# Substitutions in a minibinder against a sigma-70 region 2 protein

The target is an RNA polymerase sigma-70 region 2 domain-containing protein from unclassified Bacillota.

Target sequence: MKLEERVAEATNDKKLKNDLIGEYQNFILAAISKTLKRSVTTSDDEYIIAMMAFGDAIDGYNENKGNFLGFAKTVIRNRIIDSIRREAKHNSVPFSALEKENSDGETIEF

Starting minibinder, 84 residues: LTYAQARGVLDSLEDPRLQRRAKAKFDRIERLSRAGRVDDAISGAEALIRELERVERAKPAYGVDPSILAMQAALRMLRRKAAQ

The predicted pose of the binder on its target:
Amino acid sequence: MKLEERVAEATNDKKLKNDLIGEYQNFILAAISKTLKRSVTTSDDEYIIAMMAFGDAIDGYNENKGNFLGFAKTVIRNRIIDSIRREAKHNSVPFSALEKENSDGETIEF
Amino acid sequence: LTYAQARGVLDSLEDPRLQRRAKAKFDRIERLSRAGRVDDAISGAEALIRELERVERAKPAYGVDPSILAMQAALRMLRRKAAQ
């Protein structure tokens, strides 16, 4: 069965979705590593974020998105970048005091 | 990563009874942490992870269960808090 067909079935089947996530663990790790430009393992918090992103990619995939793995890599990358941005805000003053923080935001290395 | 994100991964648990139980245990762990009882929260997280690991033994060989990974991440967050 082609991957895209498995993705369609997994949208409504929690066991199949978990099976896909487990099967594509190395793909998920590679996508994170590419985004962060460093080695990662499943013990890194980024893996949890990317794993959730992969699951969301399964749920949101359709043929208009290109091939599944290309779509999933984009979803993972965007989610990791968002997480870095969110953590930068969390380590500063309360949100109401951060109205101008984007001009002084953290540099993200890719 | 937040505690809410880690909790959300528990939705991946296939058995509804286990899912409800794990969520209830996680909510207690978070309450303990918020009350300053971080060592108790750590013990609870370790116990929850052991329970989930017992269930995983019946699963396919690829990777570690998403819920176990998420609870291990929550445990790391608790341990970082305890070190402060």

Every structure, gain, loss and neutral result here is computed rather than measured.

## Round 1

Q: Binder S12 makes a backbone hydrogen bond to target N18, while E56 has no stable target contact. What does S12->A/E56->Y do?

A: It brings a large predicted loss. A12 keeps the bond and Y56 finds no partner, while binder Y62 loses target E23. Neither substitution can be blamed individually from this pair.

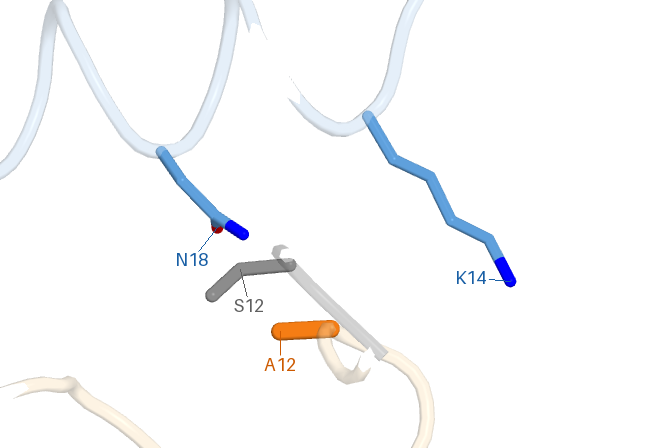
S12->A near target K14 and N18, with the old side chain gray, the new one orange and target residues blue. Dashes in these pictures mark polar contacts in a single prediction; some don't hold up in repeat predictions, and the text doesn't count them.

## Round 2

Q: Binder loop residue E14 lies against target K15, and Q19 in helix 2 grazes target K14. How does E14->V/Q19->K fare?

A: It ranks lower. The pose shifts, with V14 against target K14 and K15, and K19 close to that K14. Removing an acid and adding a base beside two lysines probably worsens the electrostatics.

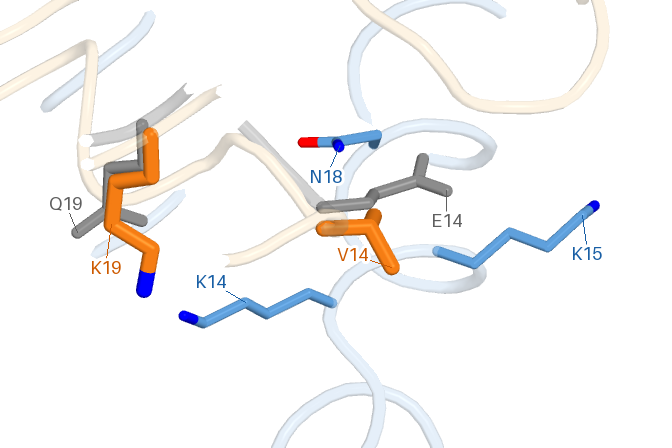
E14->V/Q19->K with target K14, K15 and N18.

## Round 3

Q: Binder D11 has a backbone hydrogen bond to target K14, and P60 brushes target D19. What follows from D11->Q/P60->K?

A: The pair is predicted to be very damaging. Q11 retains the bond, and K60 makes no lasting contact. Losing negative charge near target K14, or proline's loop rigidity, may be responsible.

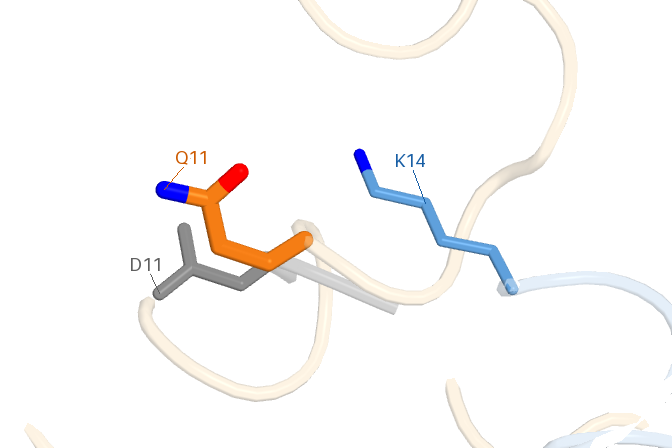
D11->Q beside target K14.

## Round 4

Q: Binder L13 forms a backbone hydrogen bond to target K14, and L69 in helix 4 rests on target Y47. What is expected of L13->I/L69->E?

A: It ranks far lower, and the binder cannot be placed reliably. A charge against the aromatic ring is a plausible cause, though the pair does not isolate it.

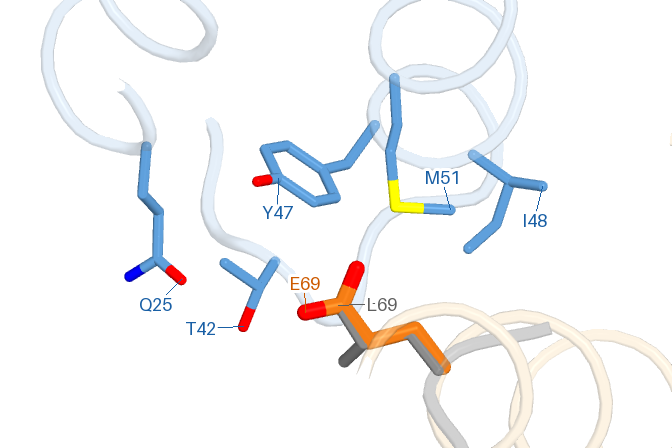
L69->E laid onto the parent pose, near target T42, Y47, I48 and M51.

## Round 5

Q: The binder's N-terminal L1 contacts target D45 and I48. Does L1->I matter?

A: Yes, it is predicted to be very harmful. I1 keeps both contacts and adds a backbone hydrogen bond to D45, so the contacts do not explain the result.

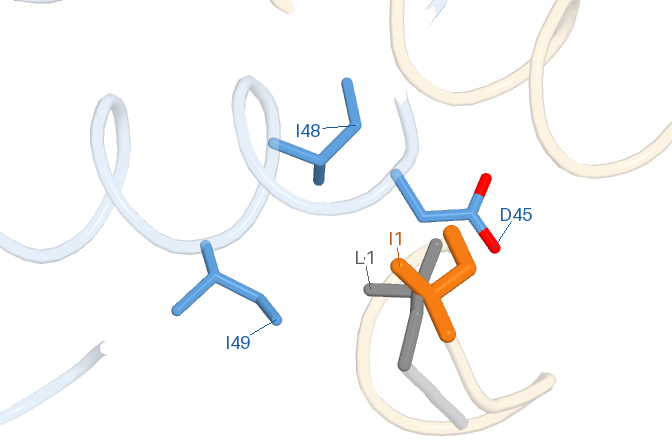
L1->I with target D45, I48 and I49.

## Round 6

Q: Binder S12, in helix 1, has a backbone hydrogen bond to target N18. What does S12->A do alone?

A: A large predicted loss follows, even without round 1's E56->Y. The backbone bond survives, so the serine hydroxyl may have a role that the contacts do not reveal.

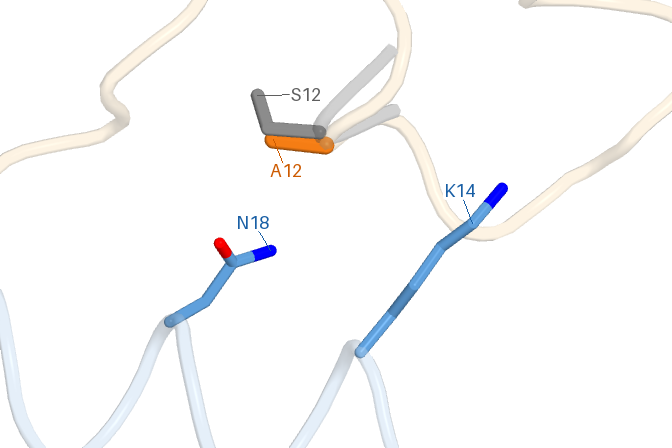
S12->A beside target K14 and N18.

## Round 7

Q: Binder L13 sits in a loop, sharing a backbone hydrogen bond with target K14. How does L13->D rank?

A: It ranks far lower, with no dependable binding geometry. Although an acid might attract the lysine, the loop may need a hydrophobic side chain to hold its shape.

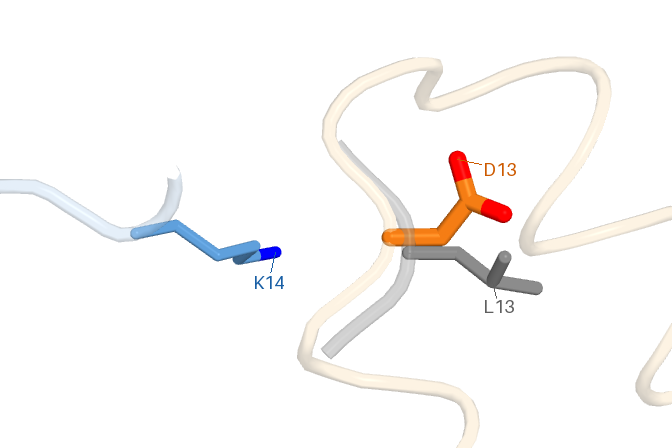
L13->D laid onto the parent pose, beside target K14.

## Round 8

Q: Binder L1 touches target D45 and I48. Binder R76 lies against target S43, hydrogen-bonds to its backbone and forms a salt bridge with D45. What comes of L1->N/R76->Y?

A: It is predicted to be severely damaging, and the pose becomes uncertain. Tyrosine cannot form the salt bridge and asparagine offers little nonpolar surface, so either could contribute.

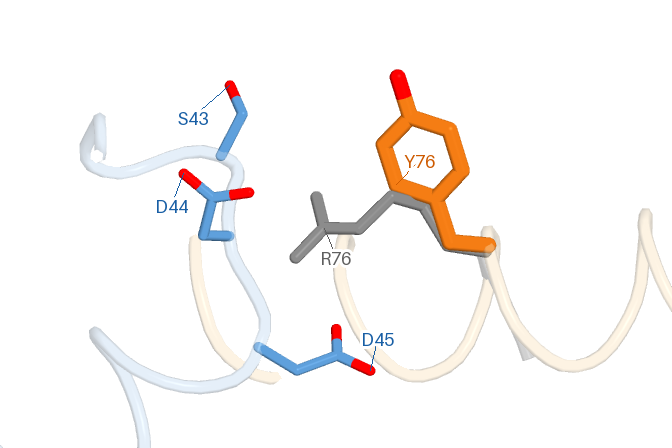
R76->Y laid onto the parent pose, near target S43, D44 and D45.

## Round 9

Q: Binder P60 skims target D19, and L69 leans on target Y47. What happens with P60->A/L69->W?

A: The predicted loss is large, and no convincing pose emerges. Tryptophan may be too bulky here, or alanine may loosen the loop.

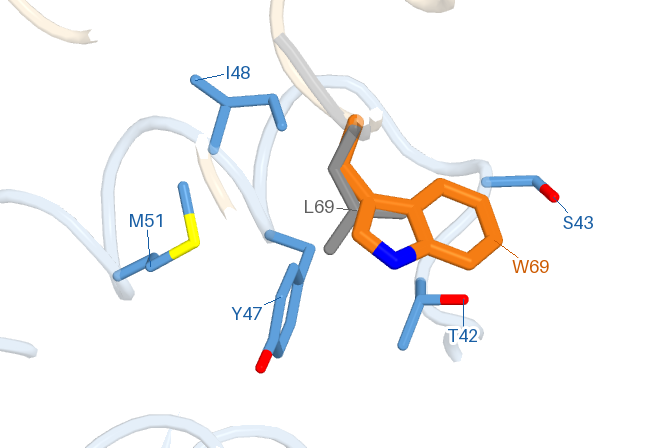
L69->W laid onto the parent pose, among target T42, Y47, I48 and M51.

## Round 10

Q: Binder S12 bonds to target N18, and E14 contacts target K15. How does S12->A/E14->K compare with the parent sequence, still the starting design?

A: It ranks far lower and lacks a reliable pose. S12->A is already costly alone, and a lysine facing target K15 may add repulsion.

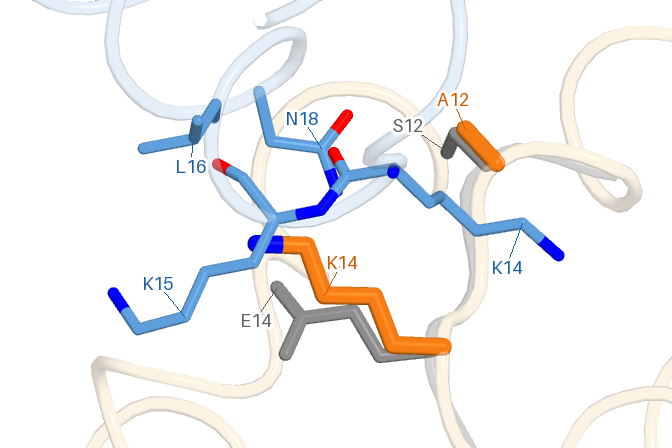
S12->A/E14->K laid onto the parent pose, near target K14, K15 and N18.

## Round 11

Q: Neither binder A6 in helix 1 nor D65 in helix 4 consistently touches the target. What does A6->L/D65->K do?

A: It is predicted to be advantageous and becomes the parent sequence. L6 just reaches target I48, while K65 has no stable partner. As the pose shifts, binder L1 gains target I49, V9 loses target M51 and Y62 loses target E23. The binder may sit better on the hydrophobic patch, but neither substitution can take sole credit.

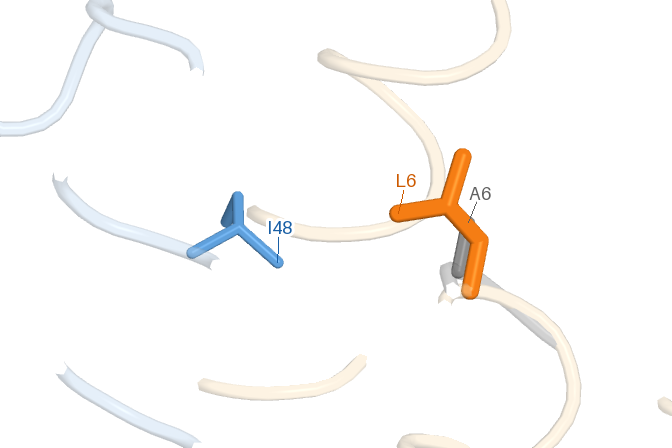
A6->L beside target I48.

## Round 12

Q: Binder Q5 lies against target M52, and Y62 now has no persistent target contact. What is the effect of Q5->L/Y62->N?

A: The result is a predicted gain, and both substitutions carry forward. L5 keeps the M52 contact, while N62 has no steady partner. Leucine plausibly suits methionine better than glutamine does, although the two effects are not separated.

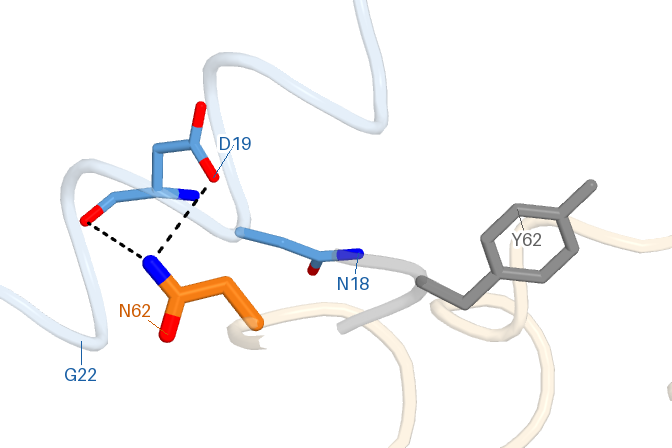
Y62->N near target N18, D19 and G22, with the old binder laid onto the new pose.

## Round 13

Q: Binder N62 lacks a stable contact, and A73 lightly touches target D45 and I48. How does N62->D/A73->M fare?

A: It is predicted to be very harmful, leaving the binder's placement unclear. Methionine may crowd the interface, or aspartate may repel nearby target D19.

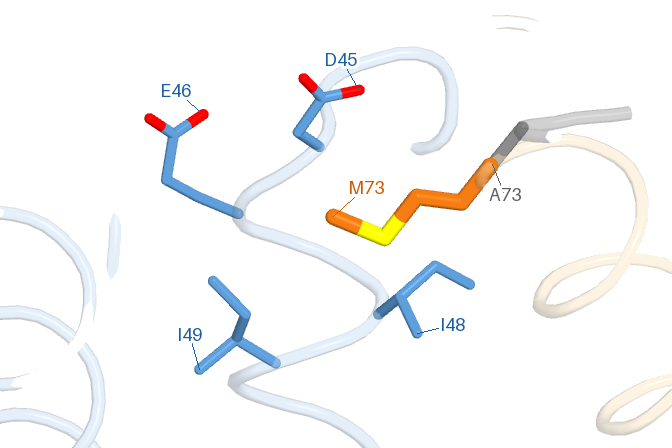
A73->M with target D45, E46, I48 and I49.

## Round 14

Q: Binder V9, in helix 1, rests on target M52. What does V9->Y change?

A: The design ranks far lower. Y9 reaches target M51 and M52, but the pose shifts. Binder D11 and L13 lose their backbone hydrogen bonds to target K14, and S12 trades its backbone bond to target N18 for other contacts with it. The larger ring probably pushes this segment out of register.

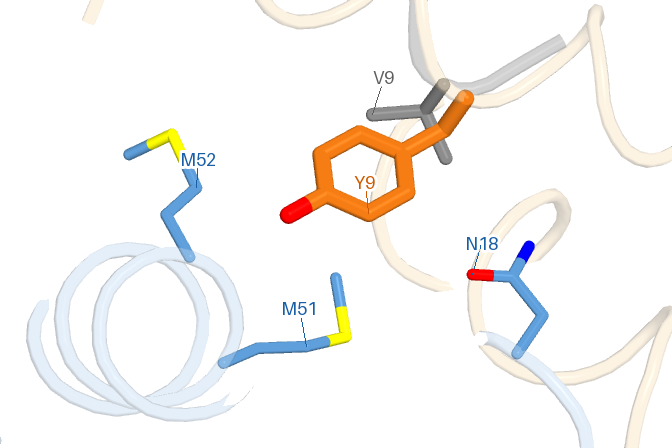
V9->Y near target N18, M51 and M52, with the old binder laid onto the new pose.

## Round 15

Q: Binder P66, in helix 4, contacts target M51. What is expected of P66->F?

A: It is predicted to be helpful and joins the parent sequence. F66 spans target N18, I21, G22 and M51, and binder V9 regains M51. The ring likely covers surface that proline cannot reach, with the target's glycine leaving it room.

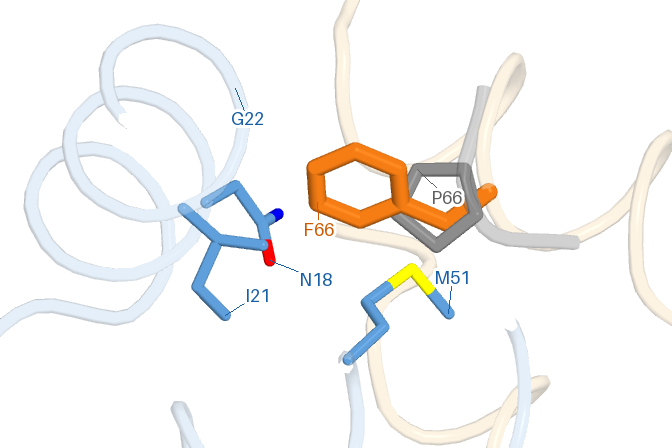
P66->F among target N18, I21, G22 and M51.

## Round 16

Q: Binder G63 makes only glancing contact with target N18. How does G63->L rank?

A: It ranks far lower. L63 presses against N18, and binder E14 loses the hydrogen bond it makes to that residue in the parent. The added bulk may disturb this polar pairing.

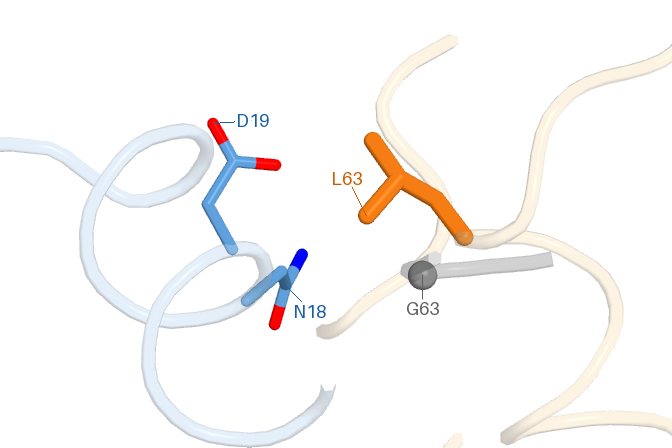
G63->L beside target N18 and D19.

## Round 17

Q: Binder L13 has its backbone bond to target K14, while N62 now contacts target N18 and hydrogen-bonds to target D19. What does L13->I/N62->L do?

A: It is predicted to be tolerated, ranking about the same, and the parent sequence stays. I13 keeps the backbone bond, and L62 touches N18 without bonding to D19. Binder L5 picks up target M52, perhaps offsetting the losses, which include binder E14's bond to N18 and L69's contact with target T42. This tolerance points to L69->E as the problem in round 4, though the parent differs.

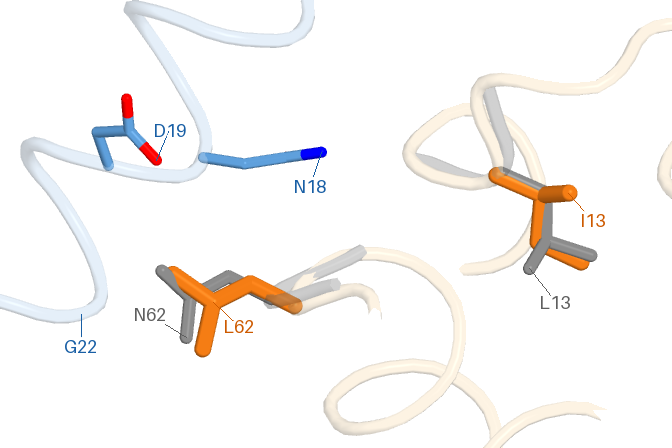
L13->I/N62->L with target N18, D19 and G22.

## What this target wants

The best design carries Q5->L/A6->L/Y62->N/D65->K/P66->F. It ranks far higher than the start, with a confidently predicted interface.

Final sequence: LTYALLRGVLDSLEDPRLQRRAKAKFDRIERLSRAGRVDDAISGAEALIRELERVERAKPANGVKFSILAMQAALRMLRRKAAQ

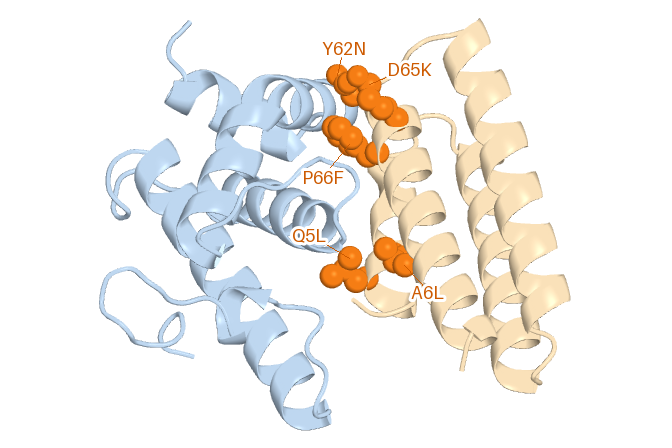
The final complex, with the target pale blue, the binder pale orange and side chains that differ from the start as orange spheres.

The predictions favor well-fitted hydrophobic side chains on the binder: L1 against target I48, V9 against target M51 and M52, and L69 against target T42 and Y47. An aromatic ring at binder position 66, reaching target I21, G22 and M51, gives the only gain traced to one substitution.

Polar contacts flank this patch. Binder D11, S12 and L13 make backbone hydrogen bonds to target K14 and N18, with serine favored at 12 and leucine or isoleucine at 13. Binder E14 bonds to target N18, and N62 to target D19, though N62 appears replaceable. Basic R76 and R80 on the binder pair with target D45.

The predictions disfavor tyrosine's bulk at binder position 9, leucine's at 63, an acid at 13 and even isoleucine at 1. Less certainly, since the evidence comes from paired substitutions, they disfavor lysines near target K14 and K15, an acid or a large ring at binder position 69, methionine at 73 and the loss of R76.